Side-chain replacements in an antibody Fv against GK1096

The site on UPF0298 protein GK1096 from Geobacillus kaustophilus posed a problem of mixed chemistry. Flexible, positively charged lysine and arginine side chains lay among aromatic and aliphatic ones, so an antibody had to cover nonpolar surface without stripping water from charges that it could not pair.

Target sequence: MFPKRQGIIVWLHSLKYGKQLRKFGNIHYISKRLKYAVLYCDMEQVDHVMKKLASLPFVKRVEPSYRPFLKLEFESKGEKEKDSPYPLG

Starting Fv: VH: EVQLVESGGGLVQPGGSLRLSCAASGFTFIGLEQNWVRQAPGKGLEWVGQIFKLLGEITTHYAESVKGRFTISRDDSKNSLYLQMNSLKTEDTAVYYCARDAVTDDEPFAYWGQGTTVTVSS VL: DIVMTQTPLSLSVTPGQPASISCKSSQSLLYYDVFDFLNWVLQKPGQSPQRLIYEADDRASGVPDRFSGSGSGTDFTLKISRVEAEDVGVYYCMQDKSPTTFGQGTKLEIK

Computed backbone of the complex, before any changes:
Amino acid sequence: MFPKRQGIIVWLHSLKYGKQLRKFGNIHYISKRLKYAVLYCDMEQVDHVMKKLASLPFVKRVEPSYRPFLKLEFESKGEKEKDSPYPLG
Amino acid sequence: EVQLVESGGGLVQPGGSLRLSCAASGFTFIGLEQNWVRQAPGKGLEWVGQIFKLLGEITTHYAESVKGRFTISRDDSKNSLYLQMNSLKTEDTAVYYCARDAVTDDEPFAYWGQGTTVTVSS
Amino acid sequence: DIVMTQTPLSLSVTPGQPASISCKSSQSLLYYDVFDFLNWVLQKPGQSPQRLIYEADDRASGVPDRFSGSGSGTDFTLKISRVEAEDVGVYYCMQDKSPTTFGQGTKLEIK
């Protein structure tokens, strides 16, 4: 049985400490321009992980990904869409 | 306005000890990473060590030239950083700076103190 | 562990002319293919160091736009498009990806 994974959007004050986010999950993406990271962690740990992340001084706010990245990721404007943590922006 | 002020420098004999302080003034702010950097007379900047605190966990790292002799500590209730220097050598003679970044700013080493002078001499 | 090598170590520039300083690291400073842990610091005569550039190409607050940083990975450059008298001092590149290390410094003088 494989645990389900949940995307978490972490908005950052500082990119310098982005590597510390590895303690909480797998870093999928970091945007330098928009100052956010996308993490994945086990669904069972999401509430705990989001609380811990929100307590970090270099984190602005934390949001779950309620819209999994489905077929909308095959839009032709990939660079602009990669700079957004949400599909269809 | 935020300022970092080092103190505790002075003249000390080889083998002696000295404790430096770095006080933040003007407000309370979170310093996750705080560093000591030194500059010997007529020489370049040399990193001495850092203290990092996250989620109650503290880690320290030191330059090889000071490992085992220097200890960095912090007291967040006093907004202060300390450098305990033991077994001092003449090559430790330098101006010592504290430096830290601001959490709400992407700029590492955003704040530097004015420095305090340590002279290790017979 | 990461050795930072600056060239030149000394630079004499006529006012109004450009200046360029190279910094090379012994290991890549790039993180997640998005940014470099490379900074430029200026120490003016008799003063504490001050930050100029962070993340290789971002100017610190209050730094004039005649200063620019470029490069990625292991090769970095600081450029001053038109040198002014207030720019004299020693310029250091500095990495903070691994235990912090500084380059040797480049002394800039007006001639």
């Amino acid at each position: 049985m494989f645990p389900k994974r949940q995307g978490i959007i972490v908005w950052l004050h500082s990119l310098k400490y982005g590597k510390q986010l590895r303690k909480f999950g797998n870093i999928h993406y970091i945007s330098k321009r928009l100052k956010y990271a996308v993490l994945y962690c086990d669904m069972e740990q999401v509430d705990h992980v989001m609380k811990k992340l929100a307590s970090l001084p270099f984190v602005k706010r934390v949001e779950p990904s309620y819209r999994p990245f489905l077929k909308l990721e095959f839009e032709s404007k990939g660079e602009k869409e990669k700079d957004s943590p949400y599909p269809l922006g | 306005e935020v300022q970092l002020v080092e103190s505790g420098g002075g003249l000390v004999q080889p083998g002696g000890s000295l404790r430096l302080s770095c006080a933040a003034s003007g407000f309370t702010f979170i310093g996750l990473e705080q560093n000591w950097v030194r500059q010997a007379p007529g020489k370049g900047l040399e990193w001495v060590g850092q203290i990092f605190k996250l989620l109650g966990e503290i880690t320290t790292h030191y330059a090889e030239s000071v490992k085992g002799r220097f200890t960095i500590s912090r007291d967040d209730s006093k907004n202060s950083l300390y450098l305990q220097m033991n077994s001092l050598k003449t090559e430790d003679t330098a101006v010592y700076y504290c430096a830290r970044d601001a959490v709400t700013d992407d700029e590492p080493f955003a704040y530097w103190g004015q420095g305090t002078t340590v002279t290790v001499s017979s | 562990d990461i050795v930072m090598t600056q060239t030149p170590l000394s630079l004499s520039v006529t006012p109004g002319q450009p200046a360029s300083i190279s910094c090379k690291s012994s290991q890549s400073l790039l993180y997640y293919d998005v940014f470099d842990f490379l900074n430029w610091v200026l120490q003016k005569p008799g003063q504490s160091p001050q930050r100029l550039i962070y993340e290789a190409d971002d100017r610190a607050s209050g730094v004039p736009d005649r200063f620019s940083g470029s490069g990625s990975g292991t090769d970095f450059t600081l450029k001053i498009s038109r040198v002014e008298a207030e720019d004299v001092g020693v310029y250091y590149c500095m990495q903070d990806k691994s235990p912090t290390t500084f380059g040797q410094g480049t002394k800039l003088e007006i001639k």

All structures and binding outcomes here were estimated by computation, and none was measured. Numbering runs sequentially along each chain. Antibody residues are marked heavy or light, and unmarked residues belong to the target.

In the starting model, heavy E33, heavy D101 and light D96 formed salt bridges with target K16. Nonpolar residues of CDR-H1 and CDR-H2 covered Y17, F24, L56, P57 and F58, while CDR-L1 lay against L15, K19, I27 and I30. Each mutant was made from, and compared with, the best design so far, called the incumbent.

Light Y32->E, in CDR-L1, left predicted binding essentially unchanged. The tyrosine had rested against I27 and I30, whereas the glutamate only grazed R22 and I30. New hydrogen bonds between CDR-H3 and H13 may have offset the lost packing. The starting design remained the incumbent.

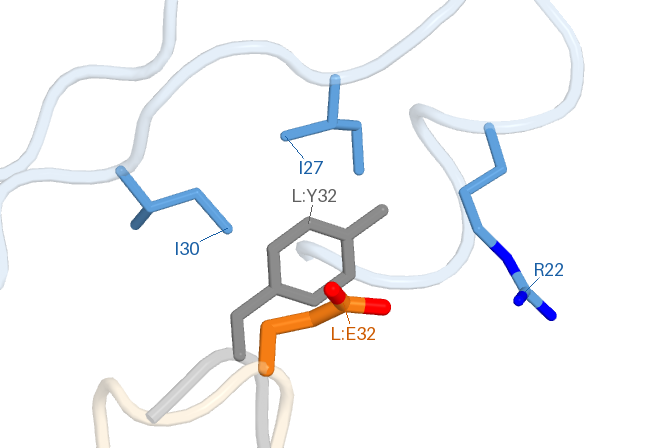
Light Y32->E is shown with the old side chain in gray, the new one in orange, and target R22, I27 and I30 in blue. The close-ups each come from a single predicted structure, whose polar contacts are dashed; the description keeps to bonds found in a majority of the models.

Heavy L55->F + light D57->E was predicted to weaken binding. In CDR-H2, the phenylalanine kept the leucine's contacts with F24 and L56 and also reached K52. In CDR-L2, the glutamate lost the aspartate's salt bridge to K32 despite carrying the same charge. The extra methylene may have misplaced the carboxylate, but the larger ring could also have been responsible, and both were discarded.

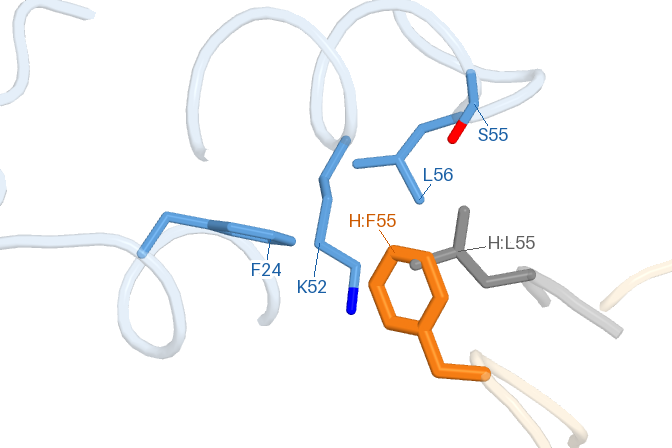
Heavy L55->F is shown with target F24, K52, S55 and L56.

With heavy I30->N, in CDR-H1, predicted binding stayed about the same. The isoleucine had made no lasting contact with the target and the asparagine only brushed P57, so there was apparently little to gain or lose. The replacement was not kept.

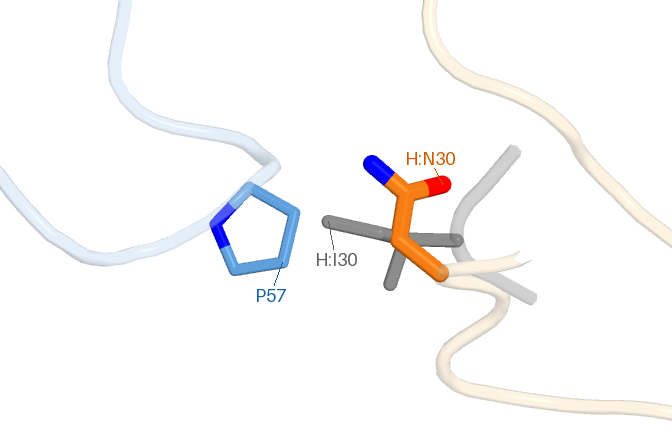
Heavy I30->N is shown near target P57, with the old binder laid onto the new pose.

Heavy I30->D + light F37->Y was predicted to strengthen binding, and this mutant became the incumbent. The aspartate made only glancing contact with P57. In CDR-L1, the tyrosine preserved the ring's packing against K16 and added a hydrogen bond to its backbone. Nearby, light Y31 gained a hydrogen bond to R22, as did light Y32 to the backbone of I27. Adding a hydroxyl without sacrificing packing was a plausible source of the gain, although neither replacement was tested alone.

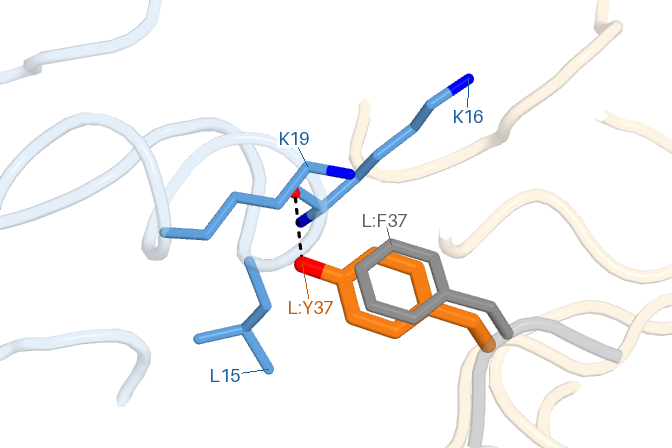
Light F37->Y is shown with target L15, K16 and K19.

Heavy G31->D made no appreciable difference to predicted binding and was not retained. Glycine and aspartate alike only skimmed P57 from this part of CDR-H1, and the added carboxylate found no positive partner.

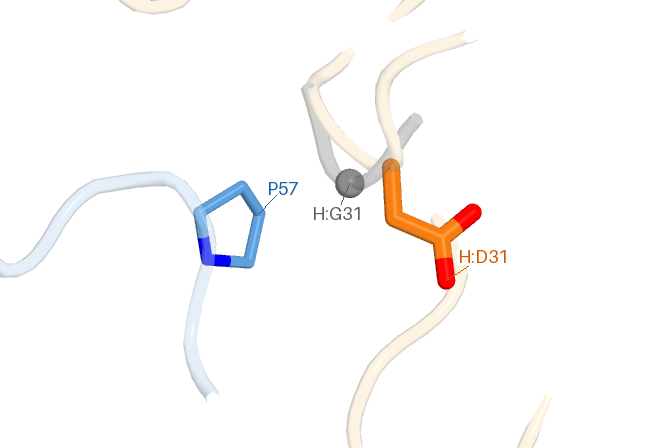
Heavy G31->D is shown beside target P57.

Predicted binding was reduced by heavy L54->F + light F35->V. The new CDR-H2 ring added F24 and F58 to the leucine's contacts with Q20, K23 and L56. The smaller valine in CDR-L1 still met L15 but no longer reached K16, and heavy L32 lost contact with Y17. Thinner cover around K16 or crowding by the new ring could have outweighed the added packing. The incumbent stayed.

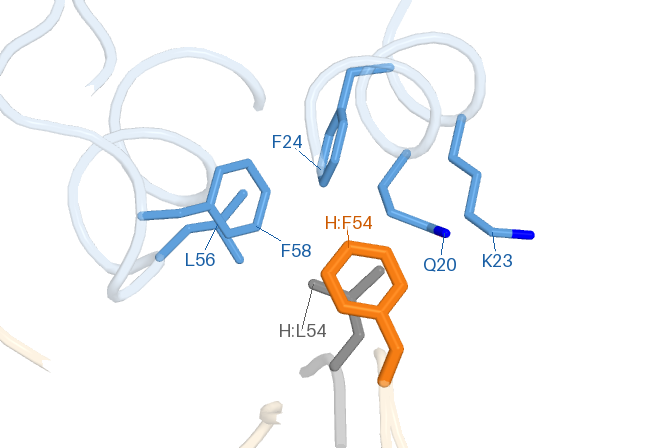
Heavy L54->F is shown among target Q20, K23, F24, L56 and F58.

Light V34->T + light K97->Y was predicted to have little effect. Threonine, similar to valine in shape but more polar, kept the contact with I30 and lost that with K32. Light position 97, in CDR-L3, bonded to K19 through its backbone both before and after, which may explain why it tolerated such a different side chain. Neither replacement was carried forward.

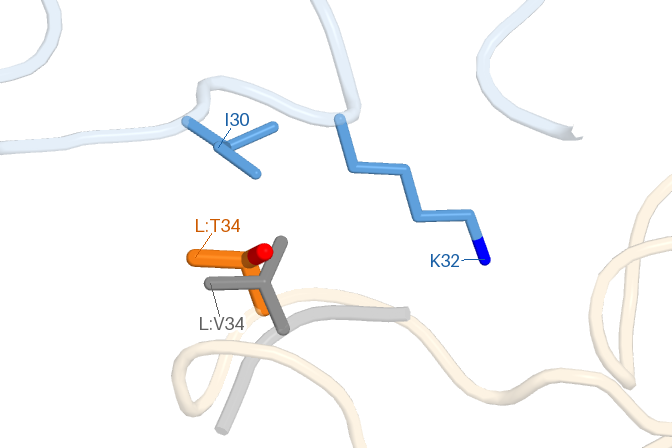
Light V34->T is shown with target I30 and K32.

Light Y31->F was predicted to improve binding and joined the incumbent. The tyrosine had lain against K19, R22 and I30 and hydrogen-bonded to R22, while the phenylalanine settled against G18, K19 and I30. The gain came despite the loss of that bond and of the one between light Y32 and I27. A wholly nonpolar ring may have fitted this patch better, and a hydrogen bond to a flexible arginine can be worth little when water competes for it.

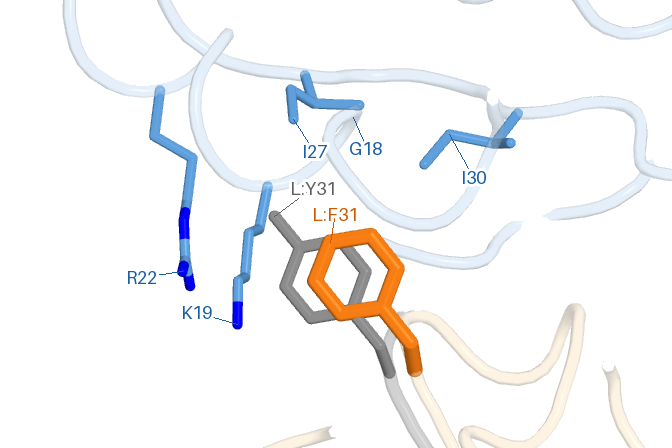
Light Y31->F is shown with target G18, K19, R22, I27 and I30.

The mutant light D33->Y + light D58->Q was predicted to destabilize the complex and was dropped. Light position 33 had no persistent target contact with either side chain, but the glutamine in CDR-L2 gave up a salt bridge to K32. Heavy-chain packing against L56 and P57 also receded. Both replacements removed negative charge, so weaker attraction to this basic site was a reasonable explanation.

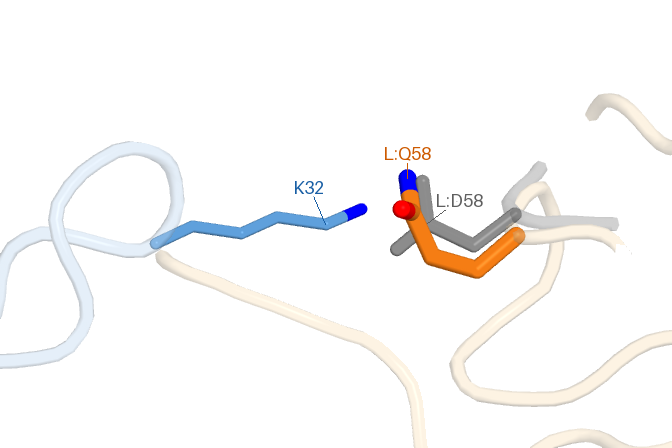
Light D58->Q is shown beside target K32.

Light Y32->E, now next to light F31, was predicted to weaken binding, though with some doubt. This time the glutamate formed a salt bridge with R22 and stayed against I30, but the tyrosine's contact with I27 disappeared. Heavy D106 also lost its salt bridge to K35, so the new ion pair may not have repaid the losses. The incumbent was retained.

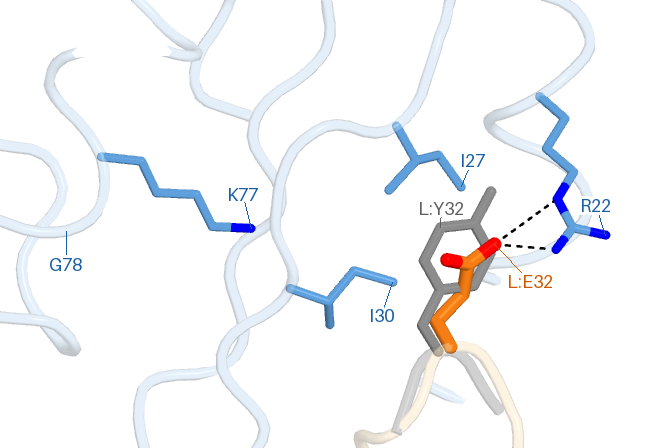
Light Y32->E is shown with target R22, I27, I30, K77 and G78.

Predicted binding was about the same after light F35->Y, which was not adopted. The ring stayed on L15 while trading contact with K32 for contact with K16. Its new hydroxyl made no hydrogen bond to the target, consistent with the two aromatics doing much the same job.

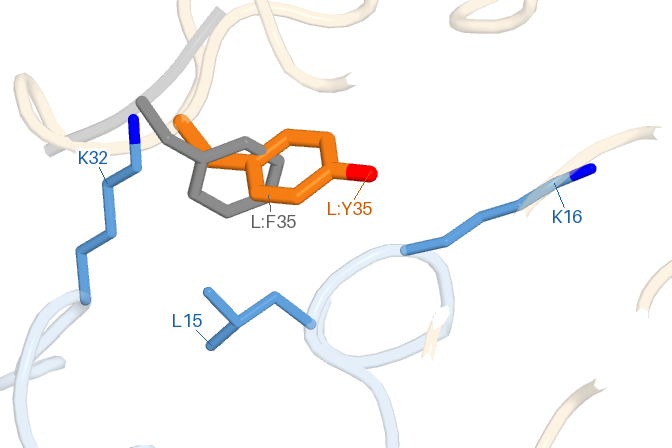
Light F35->Y is shown with target L15, K16 and K32.

Light Y32->E + light A60->D was predicted to stabilize the complex slightly, and both replacements entered the incumbent. The glutamate exchanged the tyrosine's packing against I27 and I30 for a salt bridge to R22. Neither alanine nor aspartate at light position 60, in CDR-L2, held any contact with the target. Because the glutamate alone had probably been unfavorable in the same background, the aspartate appeared to tip the balance. Direct contacts did not explain this, though long-range attraction to the basic surface might.

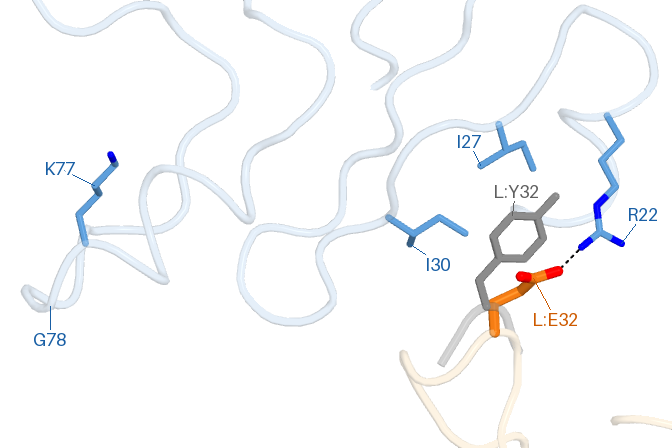
Light Y32->E is shown amid target R22, I27, I30, K77 and G78.

Light P99->L, in CDR-L3, was neutral for predicted binding and was left out. Neither side chain engaged the target. Elsewhere, heavy E33 gained a salt bridge to K19 while light E55 lost hydrogen bonds to the backbone of L15 and K16, shifts that may have cancelled.

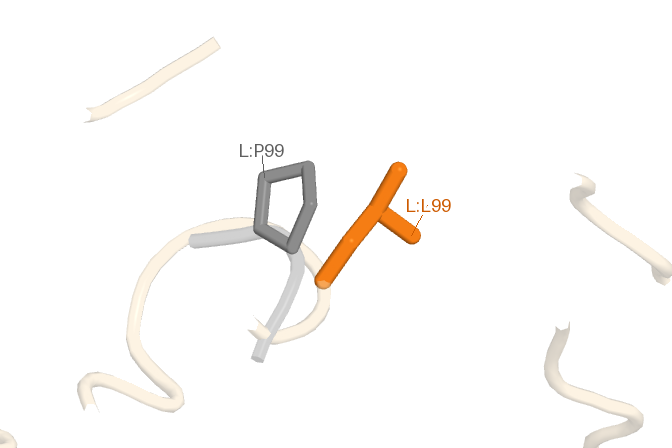
Light P99->L is shown with no target residue close enough to be drawn.

Heavy P108->L + light K97->F left predicted binding roughly where it was. In CDR-H3, the proline had been only loosely in touch with H13 and S14, whereas the leucine lay against S14 and Y17. The phenylalanine bonded to K19 through its backbone, where the lysine had made only faint contact. Lost packing between heavy L54 and Q20, and between heavy D101 and Y17, may have balanced these gains. The incumbent did not change.

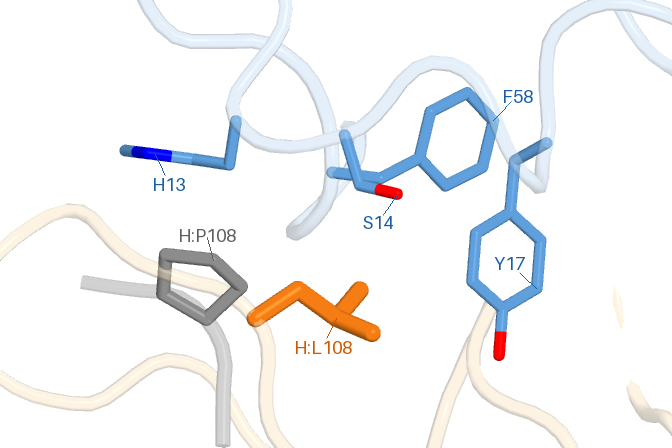
Heavy P108->L is shown with target H13, S14, Y17 and F58.

Heavy D101->E + light F31->Y was predicted to impair binding and was rejected. The CDR-H3 aspartate had formed a salt bridge with K16 and a hydrogen bond with Y17, and the longer glutamate kept neither. The restored tyrosine regained its bond to R22 but lost packing against R22 and I30. Both replacements may have contributed, since one disrupted a polar network and the other reversed an earlier predicted gain.

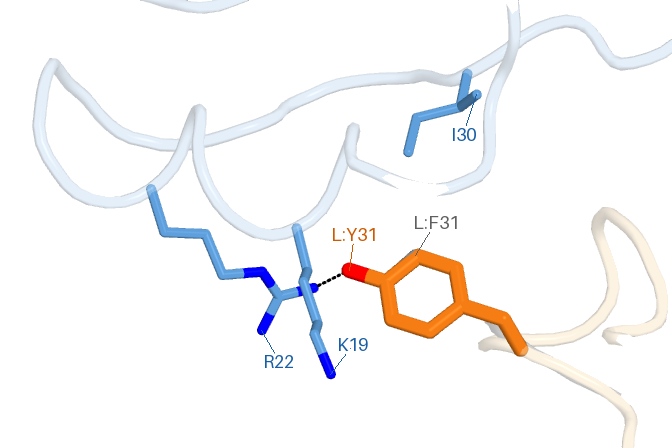
Light F31->Y is shown with target K19, R22 and I30.

Light E55->W, in CDR-L2, reduced predicted binding. The glutamate had hydrogen-bonded to S14 and to the backbone of L15 and K16, and had paired with K35. Tryptophan lay against L15, K16 and K32 but replaced none of those polar interactions. A carboxylate can accept hydrogen bonds and balance a lysine's charge, which apparently mattered more here than a broad ring. The glutamate stayed.

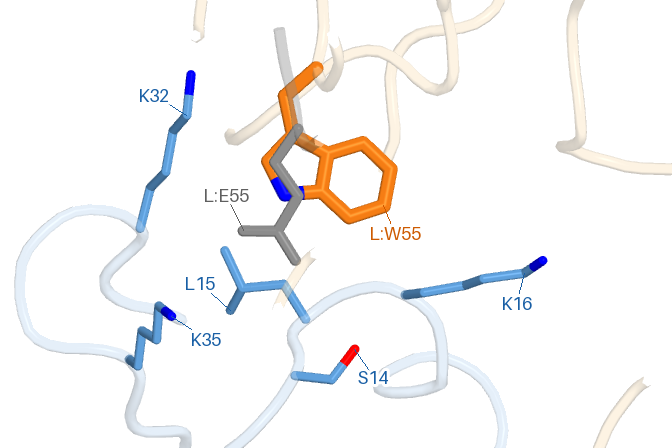
Light E55->W is shown with target S14, L15, K16, K32 and K35.

For heavy D30->Y + light F31->M, the prediction was weaker binding. The tyrosine spread over Y17, P57 and F58, where the aspartate had scarcely reached P57. The methionine met G18 and K19 but lacked the ring's contacts with R22 and I30. Losing a rigid aromatic, losing a negative charge, or both may have cost more than the new packing supplied, and the mutant was set aside.

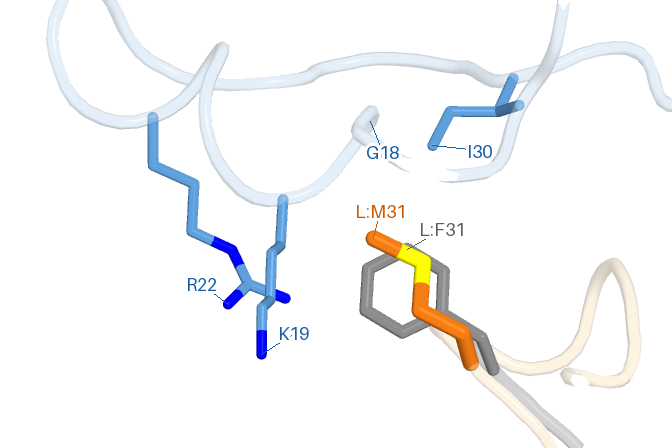
Light F31->M is shown with target G18, K19, R22 and I30.

Heavy L32->P, in CDR-H1, was predicted to destabilize the complex and was not kept. Proline retained the leucine's contacts with Y17 and P57 and added F58. However, heavy D101 lost its hydrogen bond and packing with Y17, and heavy D106 lost its backbone bond to H13. Proline restricts the backbone and lacks an amide hydrogen, so it may have altered how the neighboring loops sat on the target.

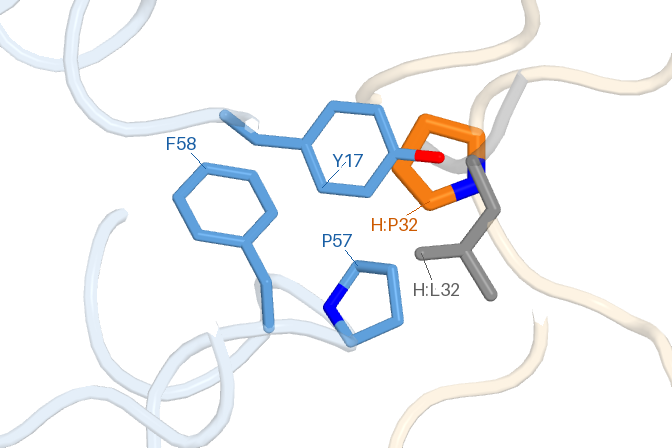
Heavy L32->P is shown with target Y17, P57 and F58.

Light D57->W was predicted to weaken binding, so the incumbent stood. The aspartate's salt bridge to K32 gave way to marginal contact from the indole, and a new salt bridge between heavy E57 and K23 apparently did not compensate. The earlier mutant with glutamate here had lost the same K32 bridge, suggesting that both charge and reach mattered.

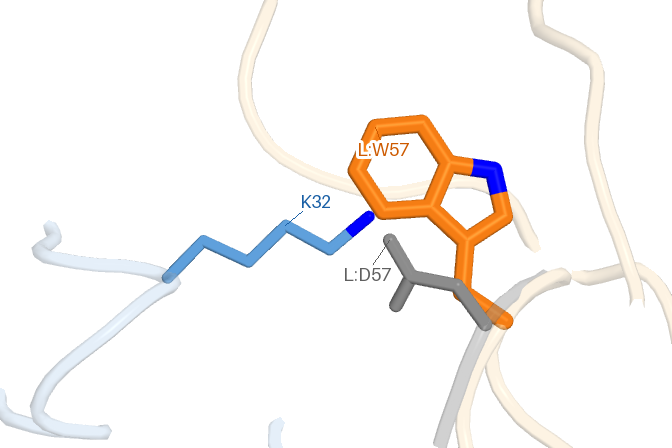
Light D57->W is shown beside target K32.

The best design overall carried heavy I30->D + light Y31->F + light Y32->E + light F37->Y + light A60->D. Its predicted binding was greatly improved over the start, and its interface was modelled with moderate confidence.

Final Fv: VH: EVQLVESGGGLVQPGGSLRLSCAASGFTFDGLEQNWVRQAPGKGLEWVGQIFKLLGEITTHYAESVKGRFTISRDDSKNSLYLQMNSLKTEDTAVYYCARDAVTDDEPFAYWGQGTTVTVSS VL: DIVMTQTPLSLSVTPGQPASISCKSSQSLLFEDVFDYLNWVLQKPGQSPQRLIYEADDRDSGVPDRFSGSGSGTDFTLKISRVEAEDVGVYYCMQDKSPTTFGQGTKLEIK

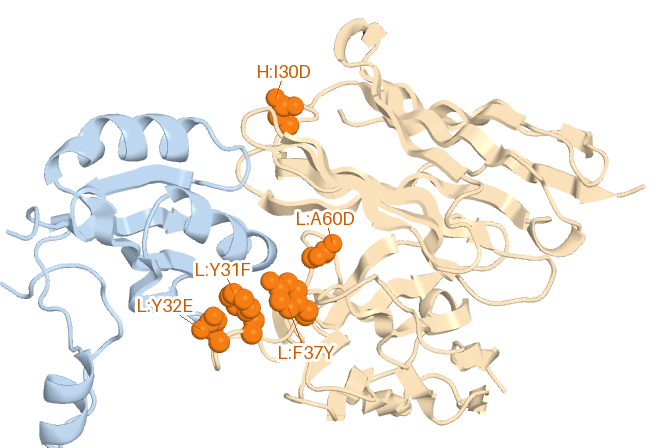
The whole final complex is shown with the target in pale blue, the binder in pale orange, and side chains that differ from the start as orange spheres.

Overall, the predictions favored a binder that met this target's positive charges with well-placed carboxylates. Heavy E33, heavy D101 and light D96 surrounded K16, light D57 paired with K32, and light E55 and light D58 paired with K35, with light E55 also bonding to the stretch from S14 to K16. Nonpolar packing bordered these charges: heavy L32, F52, L54 and L55 covered the target's Y17, Q20, K23, F24 and P57. In CDR-L1, the favored side chains were phenylalanine at light 31, either phenylalanine or tyrosine at light 35, and probably tyrosine at light 37, where it could bond to the K16 backbone. Peripheral aspartates at heavy 30 and light 60 accompanied predicted gains, and glutamate at light 32 was favored only together with the latter.

The predictions argued against bulky aromatics in place of light E55 or light D57, and against proline at heavy 32. Less directly, because the evidence came from paired replacements, they also disfavored lengthening or neutralizing the salt-bridging aspartates and removing the rings at light 31 and light 35. Extra nonpolar contact did not improve predicted binding when it came at the expense of the existing polar network.